Engineer: The target is the bacillithiol system redox-active protein YtxJ from Bacillaceae: MPLKQIYEESEFKLILEKESAFLLFKHSLTCPISRGAFDQFTAYLEEHNEINGYYLTVQDSRPLSNFIANHFAIKHESPQIFYIKSGEVKWHTSHGEITKETIEKFTL

The starting binder is this nanobody: QLQLVESGGGLVQAGGSLRLSCTASGSPADMGWFRQGPGKEREFVAVIIFSDGNRYYVDSVKGRFTISRDNAKNTLYLQMNSLKSEDTAVYYCAADGDDDSDDGYWGKGTRVTVSS

Folding the sequences together gives this model.
């Protein structure tokens, strides 16, 4: 499963530089809906080895979470998922809309 | 502080049906159902998005379970049909907190046992 937790802004900047497309998930460890969304995200990644997934937890990496919101000018939410291509957010959604089905639909 | 109270669990024969209820004390943005089977981690079952009414399910329950909401009673439901022994679990209601919070809430759980 191509999934890695990231913690720091420098890690995210390297991913932006080196990866042509990837998924980024903001996870909250204290939110049941985030746990469900994260399970859907990992289920998607288990079936799609062609794309790398990254996640942060807001509890471990609040500064990185804030950097991402400011960098893309997209309001922070958790859970939240981003499909990023060539440094641009092509799709994002949040909360219960994060499912294997919606990720499949919007990453075509 | 949001409070979630589940009810409707019980013993049911395989192939049977059961409806779970969850009453919320506030106005969550989204609500869902999770379950924890014997010796397993708690897993996602279903979610309903209150803003647009969209519903999503784990693959193993699609076509058998239906999540729904009664806005007037502030109650979430899970209709479970064609029950299998694999559906035996404690079922938990879950909700997001306020829009600006990264926290959410669990209910206490209600036990469902599916016998063959």
């Amino acid at each position: 499963m191509p999934l890695k937790q990231i913690y720091e802004e420098s890690e995210f900047k390297l991913i932006l530089e080196k990866e042509s497309a990837f998924l980024l998930f903001k996870h909250s460890l204290t939110c049941p809906i985030s746990r469900g969304a994260f399970d859907q995200f990992t289920a998607y990644l288990e079936e799609h080895n062609e794309i790398n997934g990254y996640y942060l937890t807001v509890q471990d990496s609040r500064p990185l979470s804030n950097f991402i919101a400011n960098h893309f000018a997209i309001k922070h939410e958790s859970p939240q998922i981003f499909y990023i291509k060539s440094g641009e957010v092509k799709w994002h959604t949040s909360h219960g809309e994060i499912t294997k089905e919606t990720i499949e639909k919007f990453t075509l | 502080q949001l409070q979630l109270v589940e009810s409707g669990g019980g013993l049911v024969q395989a192939g049977g049906s059961l409806r779970l209820s969850c009453t919320a004390s506030g106005s969550p943005a989204d609500m869902g159902w999770f379950r924890q089977g014997p010796g397993k981690e708690r897993e996602f079952v279903a979610v309903i998005i209150f803003s647009d009414g969209n519903r999503y399910y784990v693959d193993s329950v699609k076509g058998r379970f239906t999540i729904s909401r009664d806005n007037a009673k502030n109650t979430l439901y899970l209709q479970m049909n064609s029950l299998k022994s694999e559906d035996t679990a404690v079922y938990y209601c879950a909700a997001d907190g306020d829009d600006d919070s990264d926290d959410g809430y669990w209910g206490k759980g209600t036990r469902v046992t599916v016998s063959s």

How does it sit on the target?

Analyst: The structures and binding effects here are all predictions, not measurements, and may be mistaken. Numbering runs sequentially along each chain and follows no antibody scheme.

The binder's framework residues F34 and F44 lie against a target helix carrying P32, G36 and Q40. In and around CDR2, binder V47, I49 and Y56 cover target G96, E97, T99 and T102, while D30 in CDR1 hydrogen-bonds to the backbone of target G96. CDR3 reaches target I33 and H95 with its D96, and its residues 102 to 104 meet target S28, T30, V58, R62, H76 and S78. This design is the initial baseline, and every substitution is in the binder.

Engineer: What does D96L do?

Analyst: It ranks far better and becomes the baseline. The aspartate lies against target I33 and H95 and hydrogen-bonds to the histidine. Leucine gives up that bond but touches both residues, and binder Y56 gains contact with target E101. A hydrophobic side chain probably suits this spot better than a carboxylate, which is costly to strip of water.

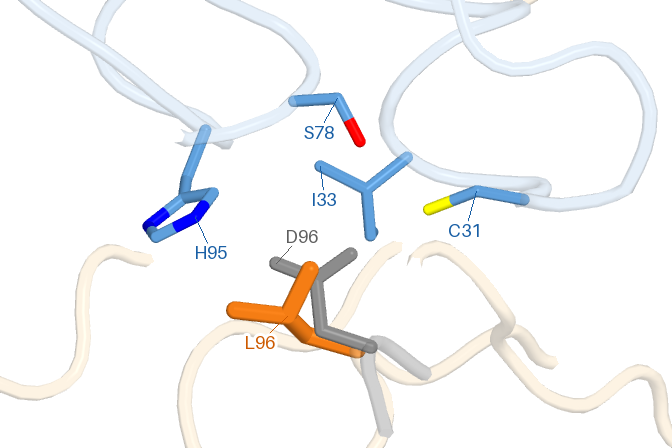
D96L beside target C31, I33, S78 and H95, with the old side chain gray, the new one orange and target residues blue. These views use one predicted model apiece and draw its polar contacts as dashes; a bond that most other predictions lack is treated as absent in the text.

Engineer: How about G53D together with L96A?

Analyst: That candidate ranks far worse, so the baseline stands. Position 53 in CDR2 has no consistent target contact with either residue. Alanine at 96 still touches target I33 but no longer reaches H95. Binder D30 picks up contact with that histidine, while other contacts disappear, including the salt bridge from binder D59 to target K100. The shorter side chain at 96 is a plausible cause, though this pair cannot establish it.

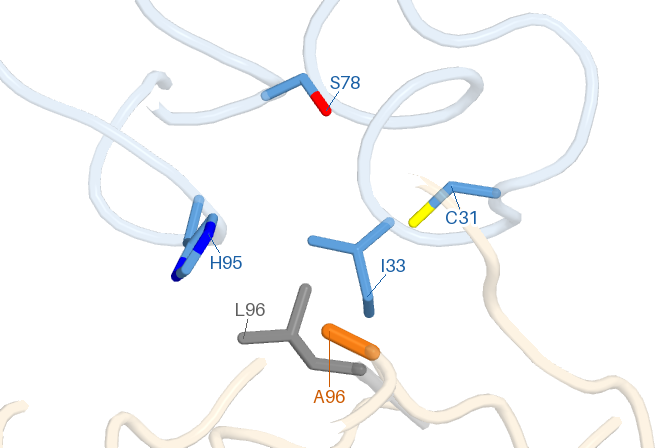
L96A with target C31, I33, S78 and H95.

Engineer: And L96A paired with D30A?

Analyst: It underperforms badly in silico and is dropped. It removes the carboxylate that bonds to the backbone of target G96 and shortens the side chain lying on target I33 and H95. No reliable bound arrangement emerges, so the new contacts are unknown and the loss cannot be divided between the substitutions.

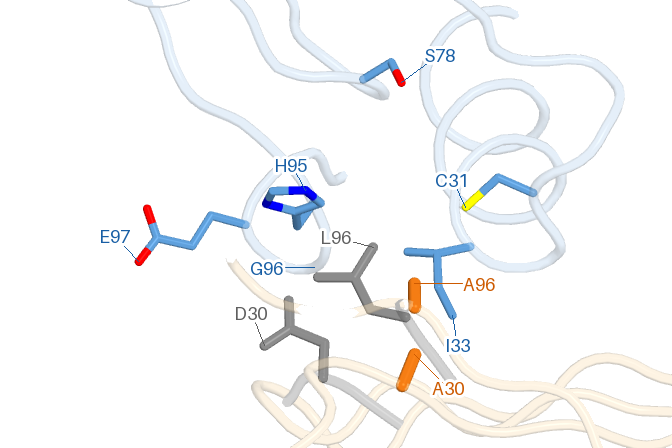
L96A and D30A with target C31, I33, S78, H95, G96 and E97.

Engineer: What happens with D102G?

Analyst: The candidate is expected to be a much weaker binder, and D102 stays. This CDR3 aspartate forms a salt bridge with target R62, hydrogen-bonds to H76 and S78, rests against V58 and makes backbone hydrogen bonds with S28 and T30. The glycine variant cannot be placed with confidence. Removing the side chain likely dismantles a polar anchor and may loosen the loop too.

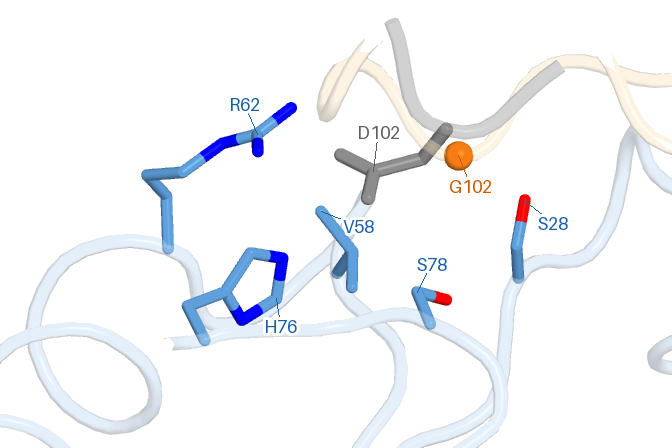
D102G with target S28, V58, R62, H76 and S78.

Engineer: How does L96I with D103L fare?

Analyst: It ranks far worse, and neither substitution is kept. In the baseline, L96 touches target I33 and H95, and D103 hydrogen-bonds to target T30. The candidate's placement is too uncertain to give new contacts. Isoleucine branches nearer the backbone than leucine, and a leucine side chain at 103 cannot hydrogen-bond, so either change could be responsible.

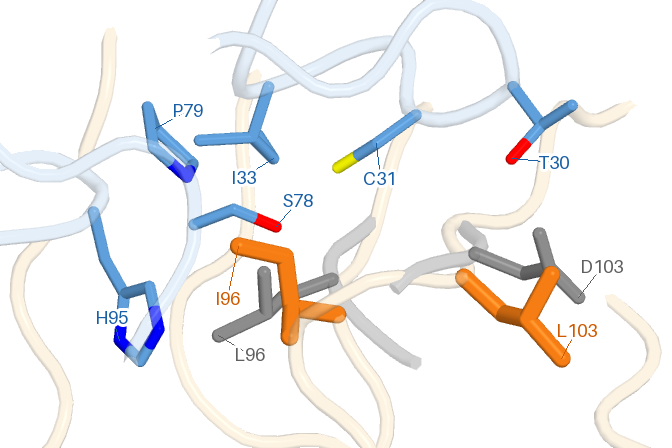
L96I and D103L with target T30, C31, I33, S78, P79 and H95.

Engineer: What about D30E with L96F?

Analyst: This pair also underperforms heavily in silico, leaving the baseline unchanged. Both substitutions keep the general chemistry but add size. Glutamate might overshoot the backbone of target G96, or phenylalanine might crowd target I33 and H95. Without a dependable model of the complex, both explanations remain guesses.

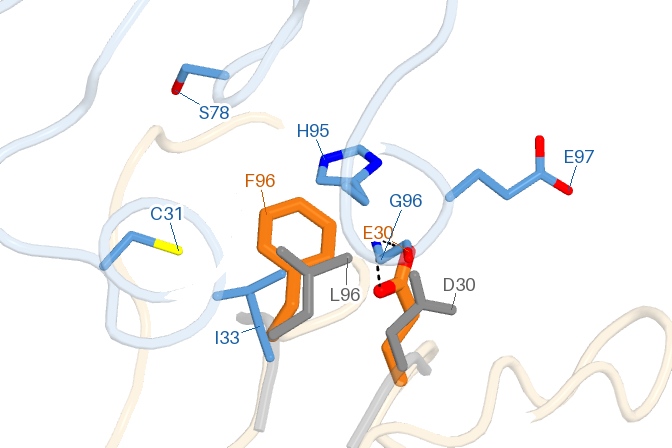
L96F and D30E with target C31, I33, S78, H95, G96 and E97.

Engineer: And L96A alone?

Analyst: It ranks far worse, so leucine stays. Alanine keeps contact with target I33 and loses H95. Binder Y56 also leaves target E101, binder D59 loses its salt bridge to target K100, and binder D102 loses its backbone bond to target T30. L96A is therefore enough for a large drop by itself, which suggests that the side chain needs to span both I33 and H95.

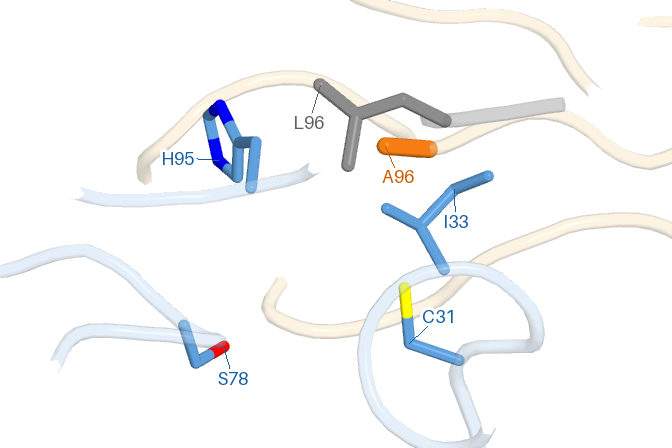
L96A alone, with target C31, I33, S78 and H95.

Engineer: What does I49V give?

Analyst: It outperforms the baseline in silico and is carried forward. Isoleucine at this CDR2 position touches target G96 and E97, whereas valine, one carbon smaller, touches only G96. The smaller residue may fit more comfortably against that loop, but the contacts alone do not explain the gain.

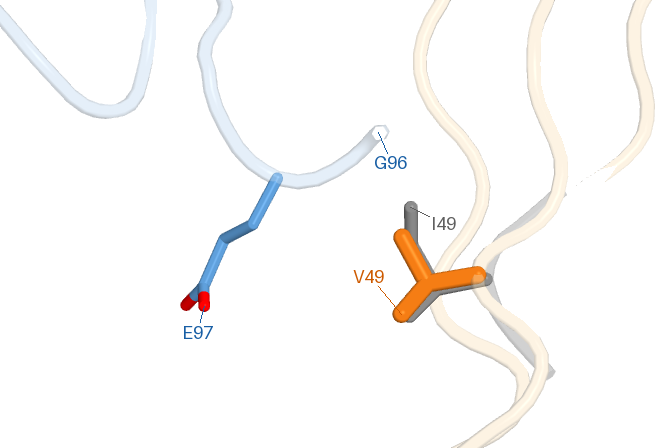
I49V with target G96 and E97.

Engineer: How does D99E compare?

Analyst: It ranks about the same, and the baseline keeps D99. The aspartate, in CDR3, has no lasting contact with the target, while the longer glutamate reaches target H95. Binder D59 also no longer sits near the like-charged target E47. Both changes sound useful, yet they bring no clear predicted benefit.

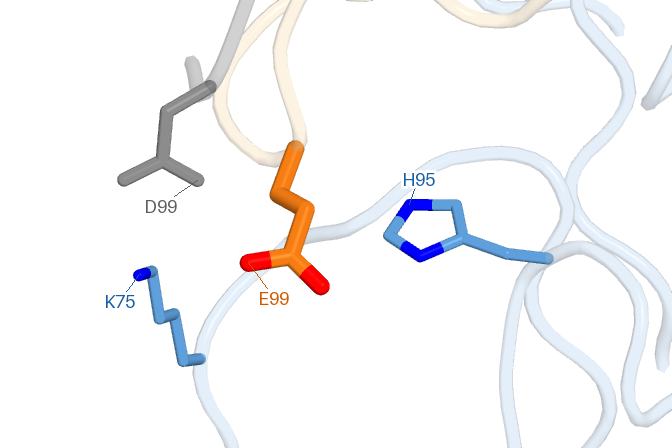
D99E with target K75 and H95.

Engineer: What about D30A by itself?

Analyst: That is expected to be a far weaker binder and is set aside. Alanine cannot make the aspartate's hydrogen bond to the backbone of target G96, and the prediction settles on no trustworthy binding geometry. With nothing else changed, the result suggests that this small polar contact helps hold the nanobody in position.

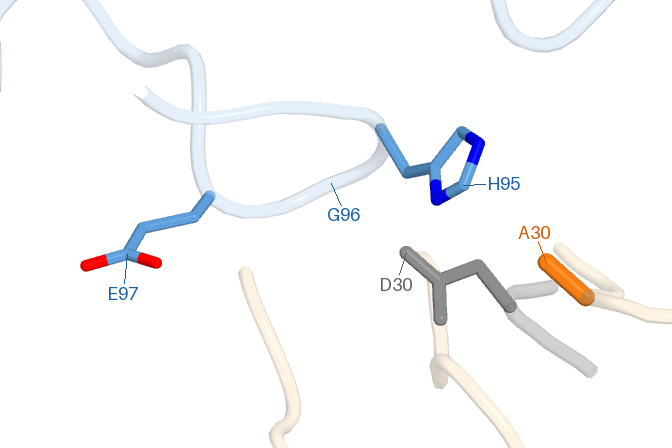
D30A with target H95, G96 and E97.

Engineer: And D30L?

Analyst: It ranks far worse as well, so D30 remains. Leucine is close to aspartate in size and branching, but its side chain cannot bond to target G96, and the bound position is again uncertain. The same exchange is favored at binder position 96, so its value appears to depend on the surroundings, which here seem to call for a polar group.

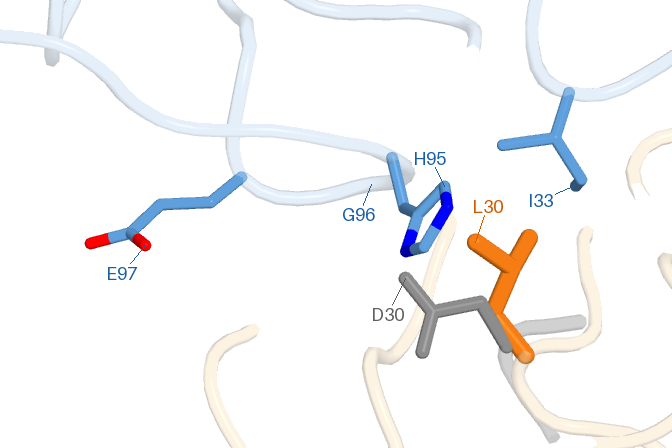
D30L laid onto the earlier design's pose, with target I33, H95, G96 and E97.

Engineer: What is the effect of D102T?

Analyst: It underperforms by a wide margin in silico and is not adopted. Threonine makes only a backbone hydrogen bond with target T30, giving up the aspartate's contacts with target S28, V58, R62, H76 and S78. Binder G104 also loses its backbone bond to T30. A neutral hydroxyl is apparently a poor replacement for a carboxylate that can pair with arginine and accept several hydrogen bonds.

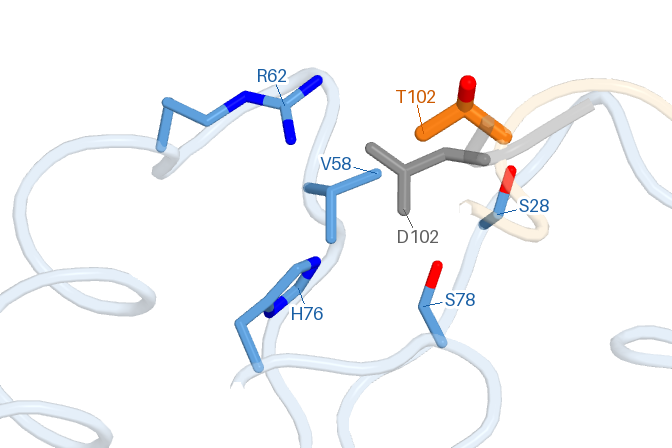
D102T with target S28, V58, R62, H76 and S78.

Engineer: How does V47Y do?

Analyst: It ranks far worse, and valine is retained. At the edge of CDR2, valine touches only target G96. Tyrosine touches target I33, H95 and G96 and hydrogen-bonds to the G96 backbone, while binder K62 gains a salt bridge with target E101. However, binder D30 loses its own bond to G96, and binder R42 loses its backbone bond to target R35, along with their like-charge proximity. The large ring may displace interactions worth more than those it adds.

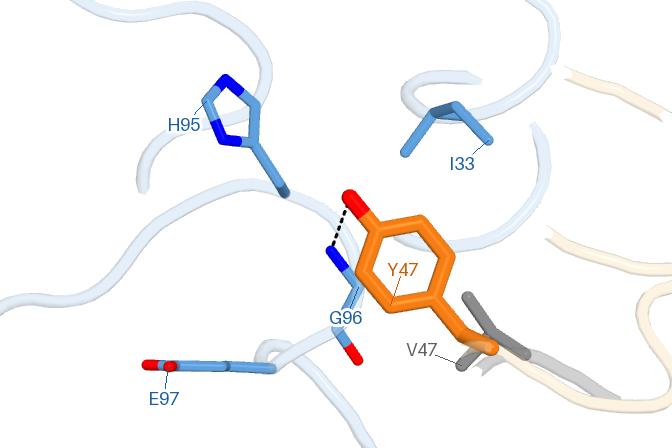
V47Y with target I33, H95, G96 and E97.

Engineer: What about D103P?

Analyst: The candidate is expected to bind much more weakly, so the baseline holds. Proline rests against target T30 where aspartate hydrogen-bonds to it. Next door, binder D102 loses its contacts with target S28, V58 and R62, and binder D100 now pairs with R62 and bonds to target H76. Proline's constrained backbone probably rearranges CDR3, and the replacement salt bridge does not appear to compensate.

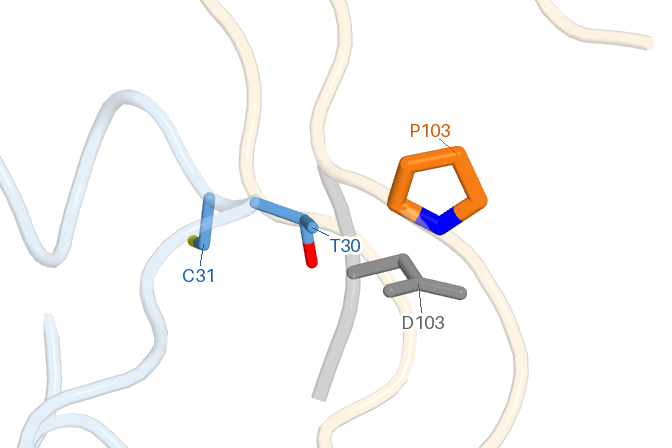
D103P with target T30 and C31.

Engineer: And G104R?

Analyst: It underperforms severely in silico, and glycine stays. Binder G104 makes a backbone-to-backbone hydrogen bond with target T30, which requires the chains to approach closely. The arginine variant yields no credible docked structure. There may be no room for its side chain, or the loop may need backbone angles that glycine adopts more easily.

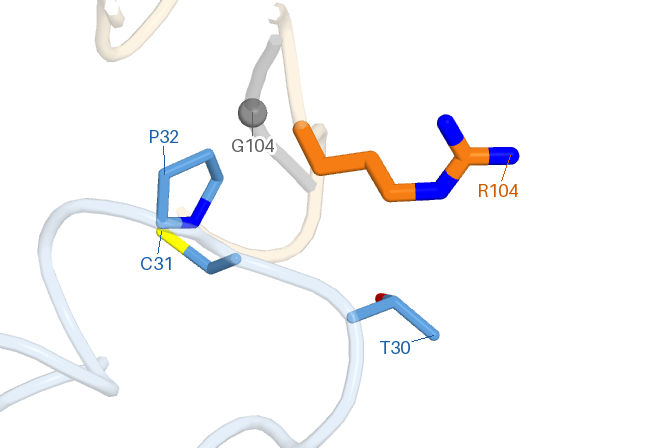
G104R with target T30, C31 and P32.

Engineer: What do D52N and D100Y do together?

Analyst: They rank better, and both enter the baseline. In CDR2, D52 sits close to target E97, another negative charge. Neutral asparagine hydrogen-bonds to that glutamate, and binder N54 gains a bond to it too. In CDR3, D100 only grazes target K75, whereas tyrosine lies against target H95. Relief of repulsion and added aromatic packing are both plausible benefits, but neither substitution is assessed alone.

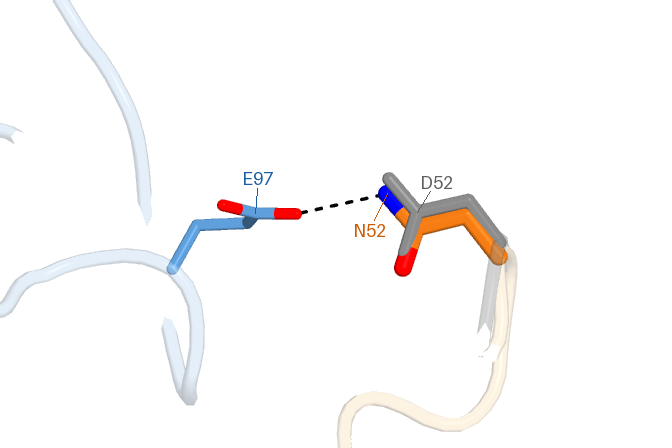
D52N with target E97.

Engineer: How does D102G fare on this baseline?

Analyst: It again ranks far worse and is rejected. Glycine keeps only a backbone hydrogen bond with target S28, losing the aspartate's contacts with target T30, V58, R62, H76 and S78. The backbone bond between binder G104 and target T30 goes as well. The gains elsewhere do not seem to make this anchor dispensable.

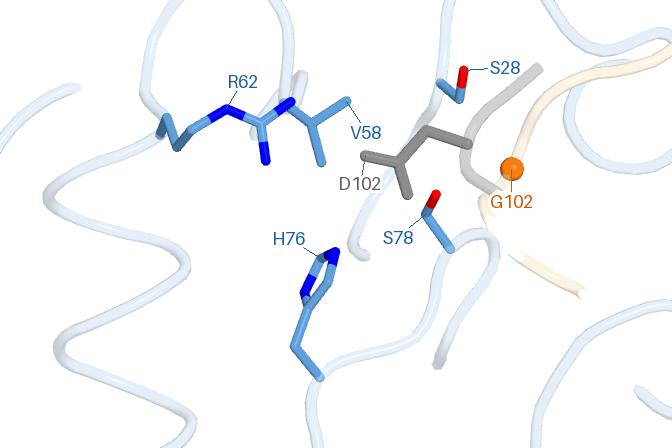
D102G with target S28, V58, R62, H76 and S78.

Engineer: Which design ranks best overall?

Analyst: The one carrying I49V, D52N, D96L and D100Y. It is expected to be a far stronger binder than the starting design, and its interface is predicted with confidence. Its sequence is: QLQLVESGGGLVQAGGSLRLSCTASGSPADMGWFRQGPGKEREFVAVIVFSNGNRYYVDSVKGRFTISRDNAKNTLYLQMNSLKSEDTAVYYCAALGDDYSDDGYWGKGTRVTVSS

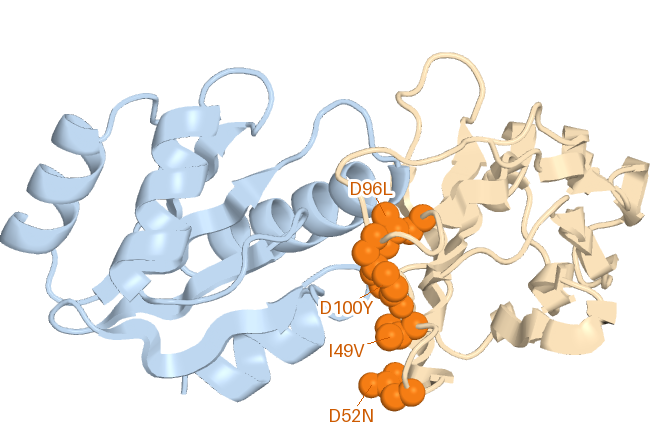
The whole final complex, with the target pale blue, the binder pale orange and the side chains that differ from the start as orange spheres.

Engineer: So what does this target want from a binder?

Analyst: The predictions favor hydrophobic packing held in place by precise polar contacts. Binder position 96 does best with leucine, spanning target I33 and H95. Position 30 favors aspartate for the backbone of target G96, and position 102 favors aspartate for target R62, H76 and S78. Binder D103 and G104 are best kept for their bonds to target T30.

Against target G96 and E97, the predictions favor compact valines at binder positions 47 and 49. They also favor, as a pair, a neutral asparagine at 52 facing target E97 and a tyrosine at 100 on target H95.

They argue against aspartate or alanine at binder position 96, removing the carboxylate at 30 or 102, proline at 103, and bulky residues such as tyrosine at 47 or arginine at 104. An added contact is no assurance of stronger predicted binding, especially when an existing anchor is lost with it.